# Interface mutations in a minibinder against a lytic transglycosylase domain-containing protein

The starting design is a 74-residue minibinder that lays two helices against a largely helical surface of a lytic transglycosylase domain-containing protein from an Alphaproteobacteria bacterium.

Target sequence: MPAKTLLTCLLLAAQTYNVPPVLLAGIYKAEGGRVGQEVANSNGTYDLGPMQINTIWVPVVAKKWGVTSTKARKAVRDDACTNVSVAAWILRNHLSETESLARALSYYHSRTPSYGQQYQMRVIGILRSNGLLKTER

Starting design: DEVDKLIKKLFKALRLFQKWKKEIDDPEDVEARFNAIVAYLAHPEEFTDEEMDSILKNGPTPEQLEKIRKLLAR

Co-folded model of the target and the binder:
Amino acid sequence: MPAKTLLTCLLLAAQTYNVPPVLLAGIYKAEGGRVGQEVANSNGTYDLGPMQINTIWVPVVAKKWGVTSTKARKAVRDDACTNVSVAAWILRNHLSETESLARALSYYHSRTPSYGQQYQMRVIGILRSNGLLKTER
Amino acid sequence: DEVDKLIKKLFKALRLFQKWKKEIDDPEDVEARFNAIVAYLAHPEEFTDEEMDSILKNGPTPEQLEKIRKLLAR
């Protein structure tokens, strides 16, 4: 397992897309996905690879790269560095849209407020338990 | 298990990086310390935890900078 490669690419992706590296690391810890993994969702979409990128993003990425959706899906699912780079880009899009770290984390998982808020609290909890967020006072 | 060990190293390194970054005015110094974390995760056997803690607190020495550059070029 290329854990060194994945985490190295994660840090570099955070730098590339100007997102806090702690947020990407927190997402990775919360998702716990594996290279090559596809997880079915109840709405007919799938979550792909280490960062569990939803297939709703595949057509957008395919258009961005000038490739077919089939090629984009395979790259996102099977290539660790591609997967984390796309996750960082998605998080940057959410940060730009919301101007809020909490809401960006929420949107990464779901635009449904209850599910997104539960996810956001889970990621924030991981970061706080590891001393990565300062507690007030 | 190996992933868990590396992610714990990453979290500790990021915690120290955030702690000491507040006291650093030089963007090149901040970047050098971030690159040290990248080298640490890519080649964890090349650093002790004490060495990495010192780099994150005090910045890399010129010798450590050269070590980091070589590791990142591999």

The binder's first helix runs from target Ala3 and Tyr28 to the loop holding target Gly131 and Leu132. Its second helix covers target Leu7, Leu11 and Leu12, and the following loop meets target Lys4. All structures and binding effects described here are computed, not measured. Each mutant is made from the running best, initially the starting design.

## L41K

Binder Leu41, in the second helix, rests on target Leu7 and Leu11. The L41K mutant is predicted to bind far less tightly than the running best. No reliable pose emerges, probably because burying a charge against two leucines is costly.

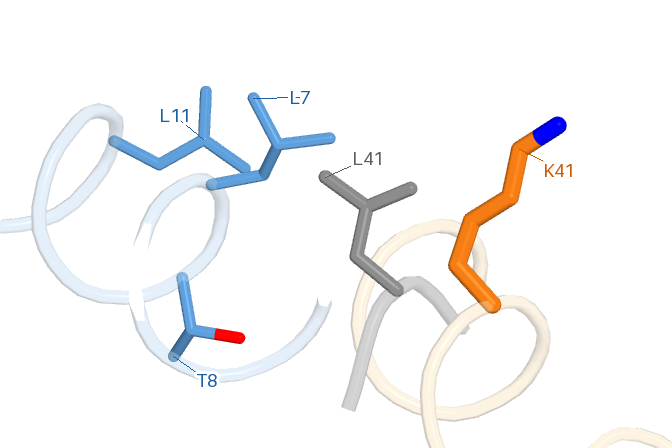
L41K overlaid on the earlier pose, with the old side chain gray, the new one orange, and target Leu7, Thr8 and Leu11 blue. Here and below, any dashes link polar atoms that lie close in one sampled model; the text follows the consensus of the predictions, so the two can differ.

## V3T, F11M and P44L

Binder Val3 touches target Ala3 and Tyr28, binder Phe11 sits among target Ala25, Ile126, Asn130 and Leu132, and binder Pro44 meets target Lys4. This mutant is expected to associate less readily than the running best. Thr3 loses target Tyr28, Met11 loses target Ile126, and Leu44 finds no lasting partner. Thinner packing at any of these sites could be responsible.

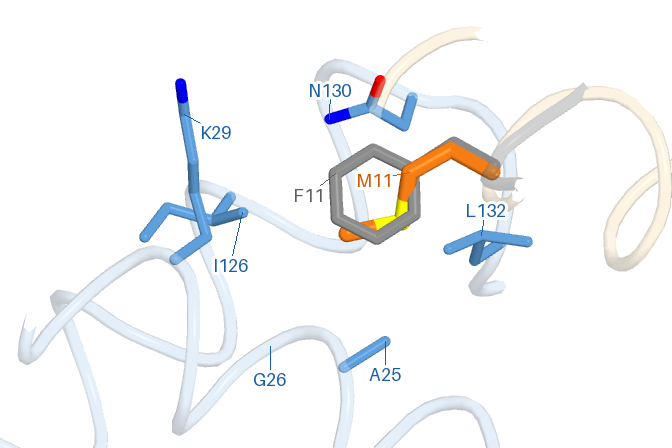
F11M beside target Ala25, Ile126, Asn130 and Leu132.

## F11W and E31P

Tryptophan enlarges binder Phe11, next to target Ala25 and Leu132, while proline replaces binder Glu31, which grazes target Gln15. The result is modelled as a far looser binder than the running best, with no dependable placement. The larger ring may not fit, or proline may disturb the second helix.

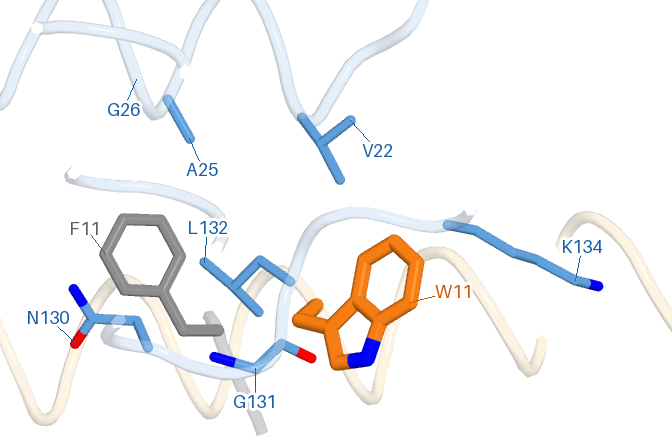
F11W with target Val22, Ala25, Asn130 and Leu132.

## L6Q and L14M

In the first helix, binder Leu6 contacts target Ala3 and Lys4, and binder Leu14 contacts target Pro21 and Val22. Together, L6Q and L14M are predicted to weaken binding greatly. The pose becomes uncertain, perhaps because polar glutamine or flexible methionine replaces leucine's packing poorly.

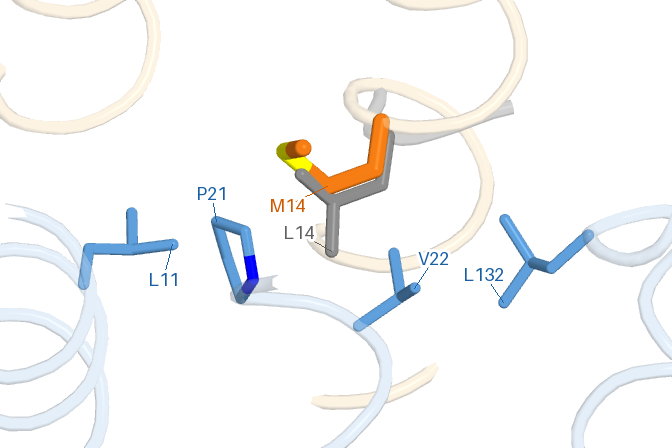
L14M near target Leu11, Pro21, Val22 and Leu132.

## L6H, F11V and L41M

These mutations alter binder Leu6, beside target Ala3 and Lys4; Phe11, beside target Ala25 and Leu132; and Leu41, on target Leu7 and Leu11. Computed association is far poorer than for the running best, and no clear pose is found. Valine may underfill the phenylalanine site and histidine may be too polar, but the three effects cannot be separated.

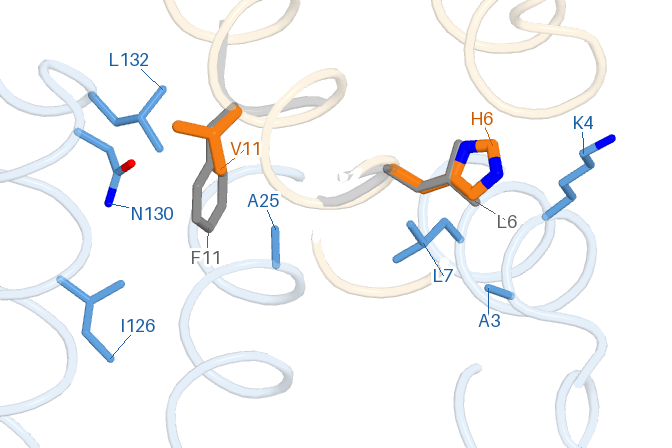
F11V and L6H overlaid on the earlier pose, with target Ala3, Lys4, Ala25 and Leu132.

## R15P and Q18F

Binder Arg15 and Gln18 hydrogen-bond to the backbone of target Asn130 and Leu132, respectively, and Arg15 also touches target Gly131. With proline and phenylalanine in their places, the mutant is a far looser binder in the prediction and lacks a settled pose. Neither new side chain can make those bonds, and proline probably distorts the first helix.

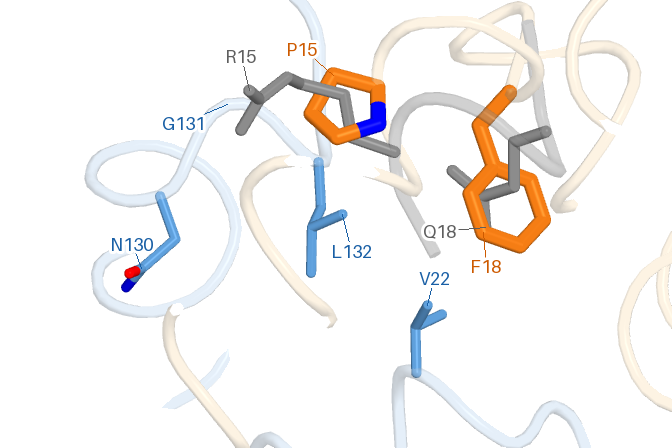
R15P and Q18F beside target Val22, Asn130, Gly131 and Leu132.

## P44D

Binder Pro44 lies in a loop against target Lys4. Taken alone, P44D is predicted to give tighter binding than the running best. Asp44 forms a salt bridge with that lysine, which likely rewards a second acidic partner alongside binder Glu45. P44D is carried forward.

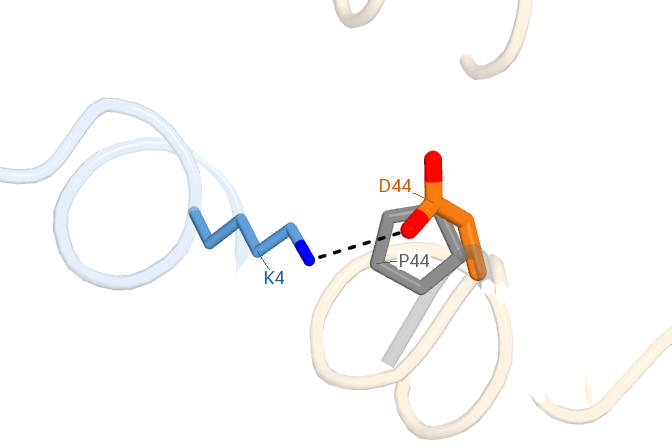
P44D next to target Lys4.

## E2D, D4H and I7L

Binder Glu2 has no lasting target contact, Asp4 forms a salt bridge with target Lys29, and Ile7 leans on target Tyr28 and Lys29. The triple mutant is expected to associate more readily and becomes the running best.

Binder Leu7 keeps the isoleucine's contacts and reaches target Leu7, as binder Leu6 now does too. Asp2 stays free and His4 only brushes target Lys29, while binder Phe11 loses target Ile126 and binder Arg15 loses its hydrogen bond. Added nonpolar packing may outweigh these losses, although no single mutation can be credited.

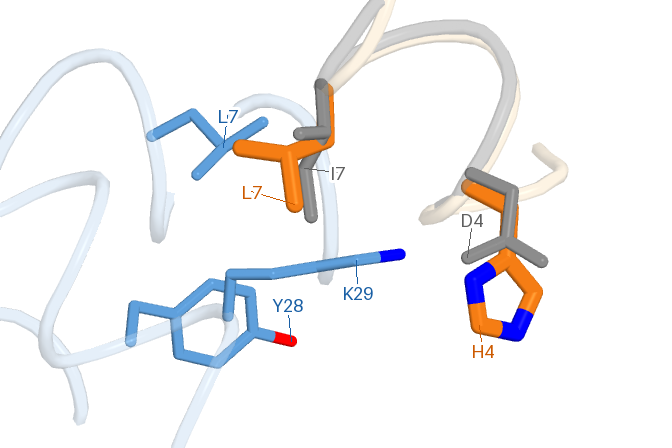
I7L and D4H with target Leu7, Tyr28 and Lys29.

## L10W, Q18R and E45R

Binder Leu10 touches target Leu11, Gln18 bonds to the backbone of target Leu132, and Glu45 pairs with target Lys4. Replacing all three gives a far looser modelled binder than the running best, without a trustworthy pose. Tryptophan may crowd the interface, and Arg45 may repel the target lysine.

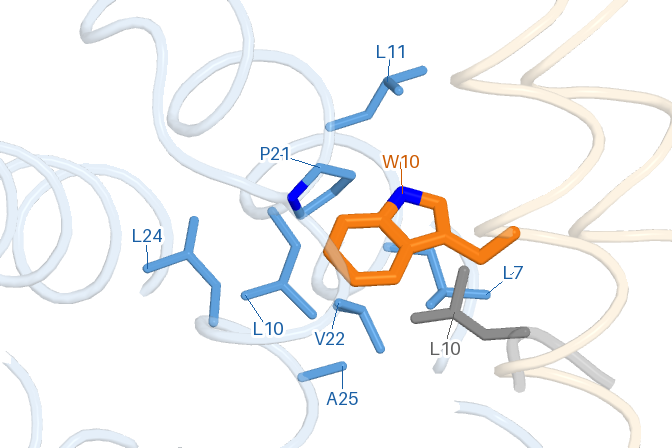
L10W among target Leu7, Leu11, Pro21 and Ala25.

## D1I and L10N

Binder Asp1 only skims target Met1 and Ala3, whereas binder Leu10 sits against target Leu11. With D1I and L10N, predicted binding is far weaker and the placement is unresolved. A polar amide on a leucine surface seems the likelier cause, though the terminal mutation may contribute.

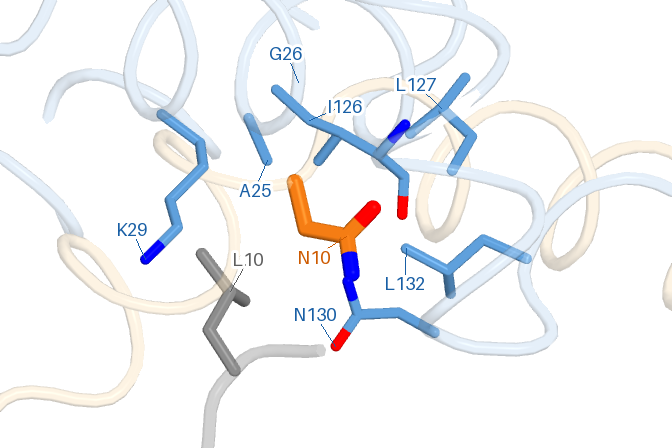
L10N overlaid on the earlier pose, with target Ala25, Lys29, Ile126 and Leu132 drawn.

## L10W, F34D and D44Y

Binder Leu10 and Phe34 share target Leu11, Phe34 also covers target Gln15 and Pro21, and binder Asp44 pairs with target Lys4. The mutant is computed to associate far less readily than the running best. No convincing complex results, and crowding, a buried carboxylate or the missing salt bridge could each explain this.

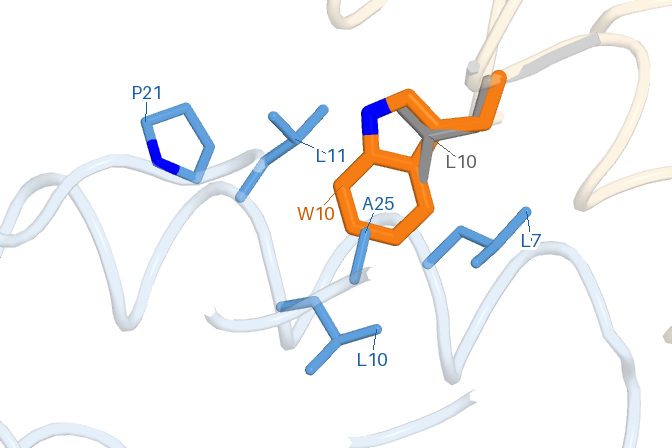
L10W with target Leu7, Leu10, Leu11, Pro21 and Ala25.

## F11Y and L41W

Binder Phe11 now contacts target Ala25, Lys29, Asn130 and Leu132, and binder Leu41 still lies on target Leu7 and Leu11. Enlarging both yields a far looser predicted binder whose pose is uncertain. There may be too little room for the tyrosine hydroxyl, the tryptophan ring or both.

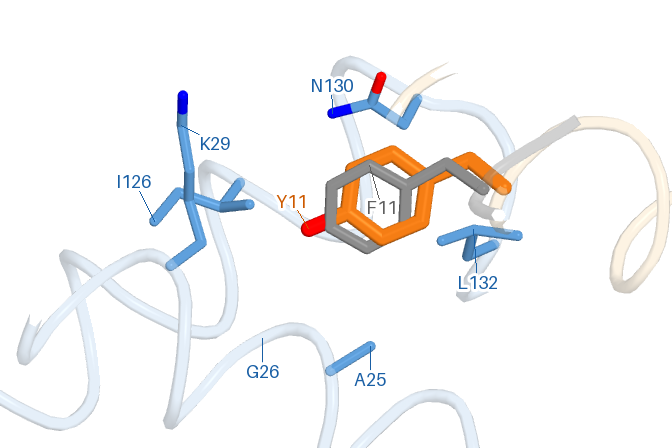
F11Y among target Ala25, Lys29, Asn130 and Leu132.

## V3D and A39E

Binder Val3 contacts target Ala3 and Tyr28, while binder Ala39, in the second helix, has no persistent target partner. The mutant is predicted to bind far less tightly than the running best. Asp3 keeps only target Ala3. Binder Arg15 regains its hydrogen bond, but Leu41 loses target Leu11 and Glu45 loses target Lys4, suggesting an unfavorable shift in how the binder sits.

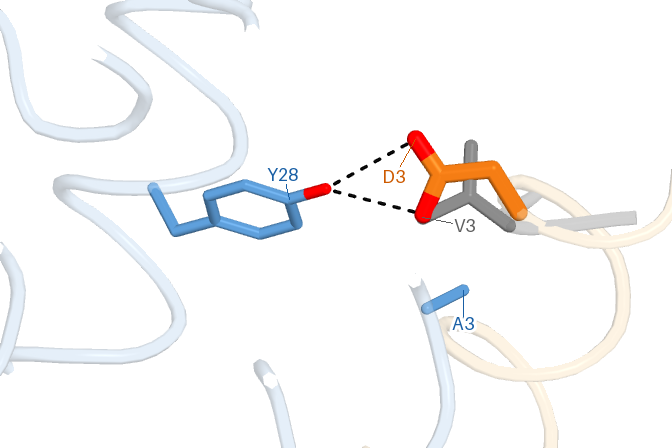
V3D beside target Ala3 and Tyr28.

## V3D and L41M

Aspartate again replaces binder Val3, by target Ala3 and Tyr28, this time with methionine replacing binder Leu41 on target Leu7 and Leu11. This mutant is expected to associate more readily than the running best, and both mutations are carried forward.

Asp3 again touches only target Ala3, and Met41 retains both target leucines. Binder Leu10 gains target Leu7, and binder Ala42 gains a backbone hydrogen bond to target Thr8. Flexible methionine may let the second helix settle closer. Since V3D accompanies both a loss and a gain, its partner mutation appears to matter, and its own effect remains unknown.

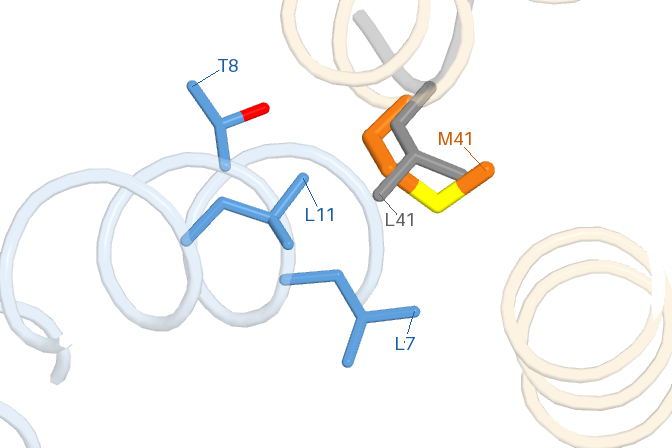
L41M with target Leu7, Thr8 and Leu11.

## L10W and L14I

Binder Leu10 now spans target Leu7 and Leu11, and binder Leu14 rests on target Pro21 and Val22. L10W with L14I gives a far looser computed binder with no reliable pose. Every mutant containing Trp10 fares this way, which suggests excess bulk, although it is never tested alone.

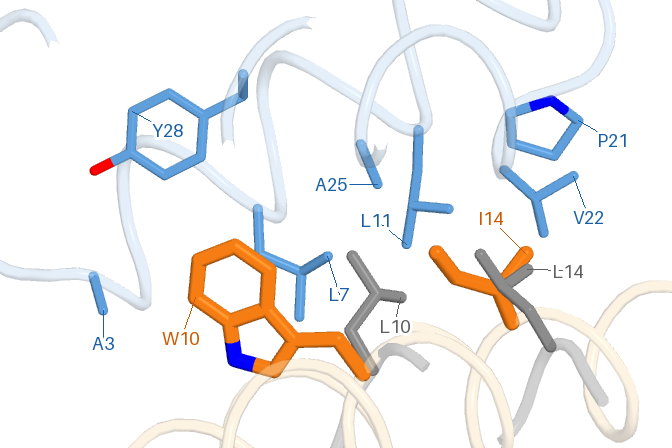
L14I and L10W near target Leu7, Leu11, Pro21 and Val22.

## L14P

Binder Leu14 faces target Pro21 and Val22 from within the first helix. On its own, L14P is predicted to weaken binding greatly, leaving no clear placement. Proline probably disrupts the helix as well as the packing. The poor showing of mutants containing Met14 or Ile14 hints that leucine's shape also matters.

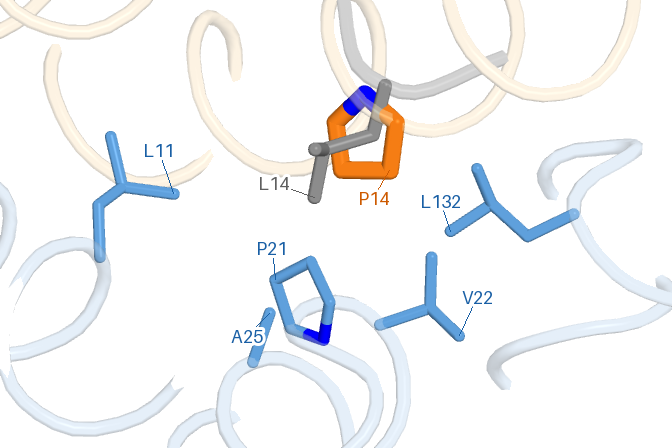
L14P overlaid on the earlier pose, beside target Pro21, Val22 and Ala25.

## F34W, M41D and A42K

Binder Phe34 covers target Leu11, Gln15 and Pro21, Met41 lies on target Leu7 and Leu11, and the Ala42 backbone bonds to target Thr8. The mutant is modelled to associate far less readily than the running best and has no dependable pose. Like Lys41 earlier, Asp41 would press a charge against leucines, though the other mutations may add to the damage.

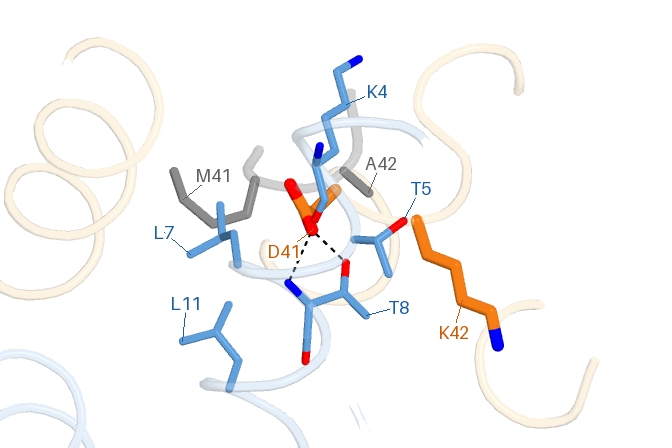
M41D and A42K with target Lys4, Leu7, Thr8 and Leu11.

## The final design and what the target favors

The overall best design carries E2D, V3D, D4H, I7L, L41M and P44D. It is predicted to bind far better than the starting design, with a confidently modelled interface.

Final design: DDDHKLLKKLFKALRLFQKWKKEIDDPEDVEARFNAIVAYMAHDEEFTDEEMDSILKNGPTPEQLEKIRKLLAR

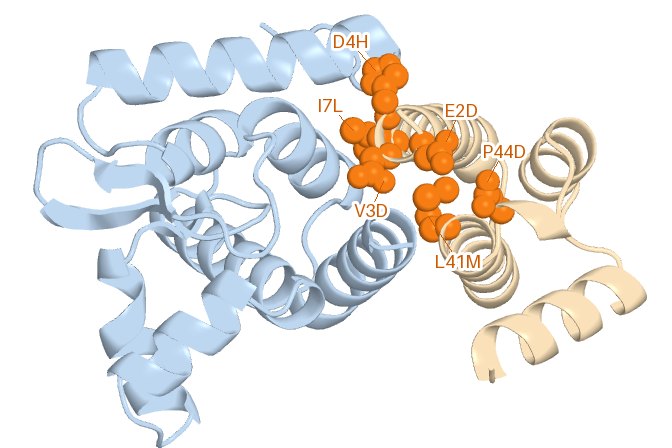
The whole final complex, with the target pale blue, the binder pale orange and side chains that differ from the start as orange spheres.

The predictions favor a closely fitted nonpolar face. On the binder's first helix, this means leucines at positions 6, 7 and 10 around target Leu7, leucine at 14 on target Pro21 and Val22, and phenylalanine at 11 between target Ala25 and Leu132. On the second, binder Phe34, Ile37, Val38 and Met41 surround target Leu11, with position 41 suited to a medium-sized, uncharged side chain.

Polar contacts are favored at the edges, where binder Gln18 reaches the backbone of target Leu132, the binder backbone at 42 meets target Thr8, and acidic residues at binder 44 and 45 pair with target Lys4.

The predictions argue most directly against lysine at binder position 41 and proline at 14. Less certainly, because the evidence comes from combined mutations, they disfavor other helix prolines, polar or charged residues at 6, 10 and 34, larger rings at 10, 11, 34 and 41, and smaller side chains at 11.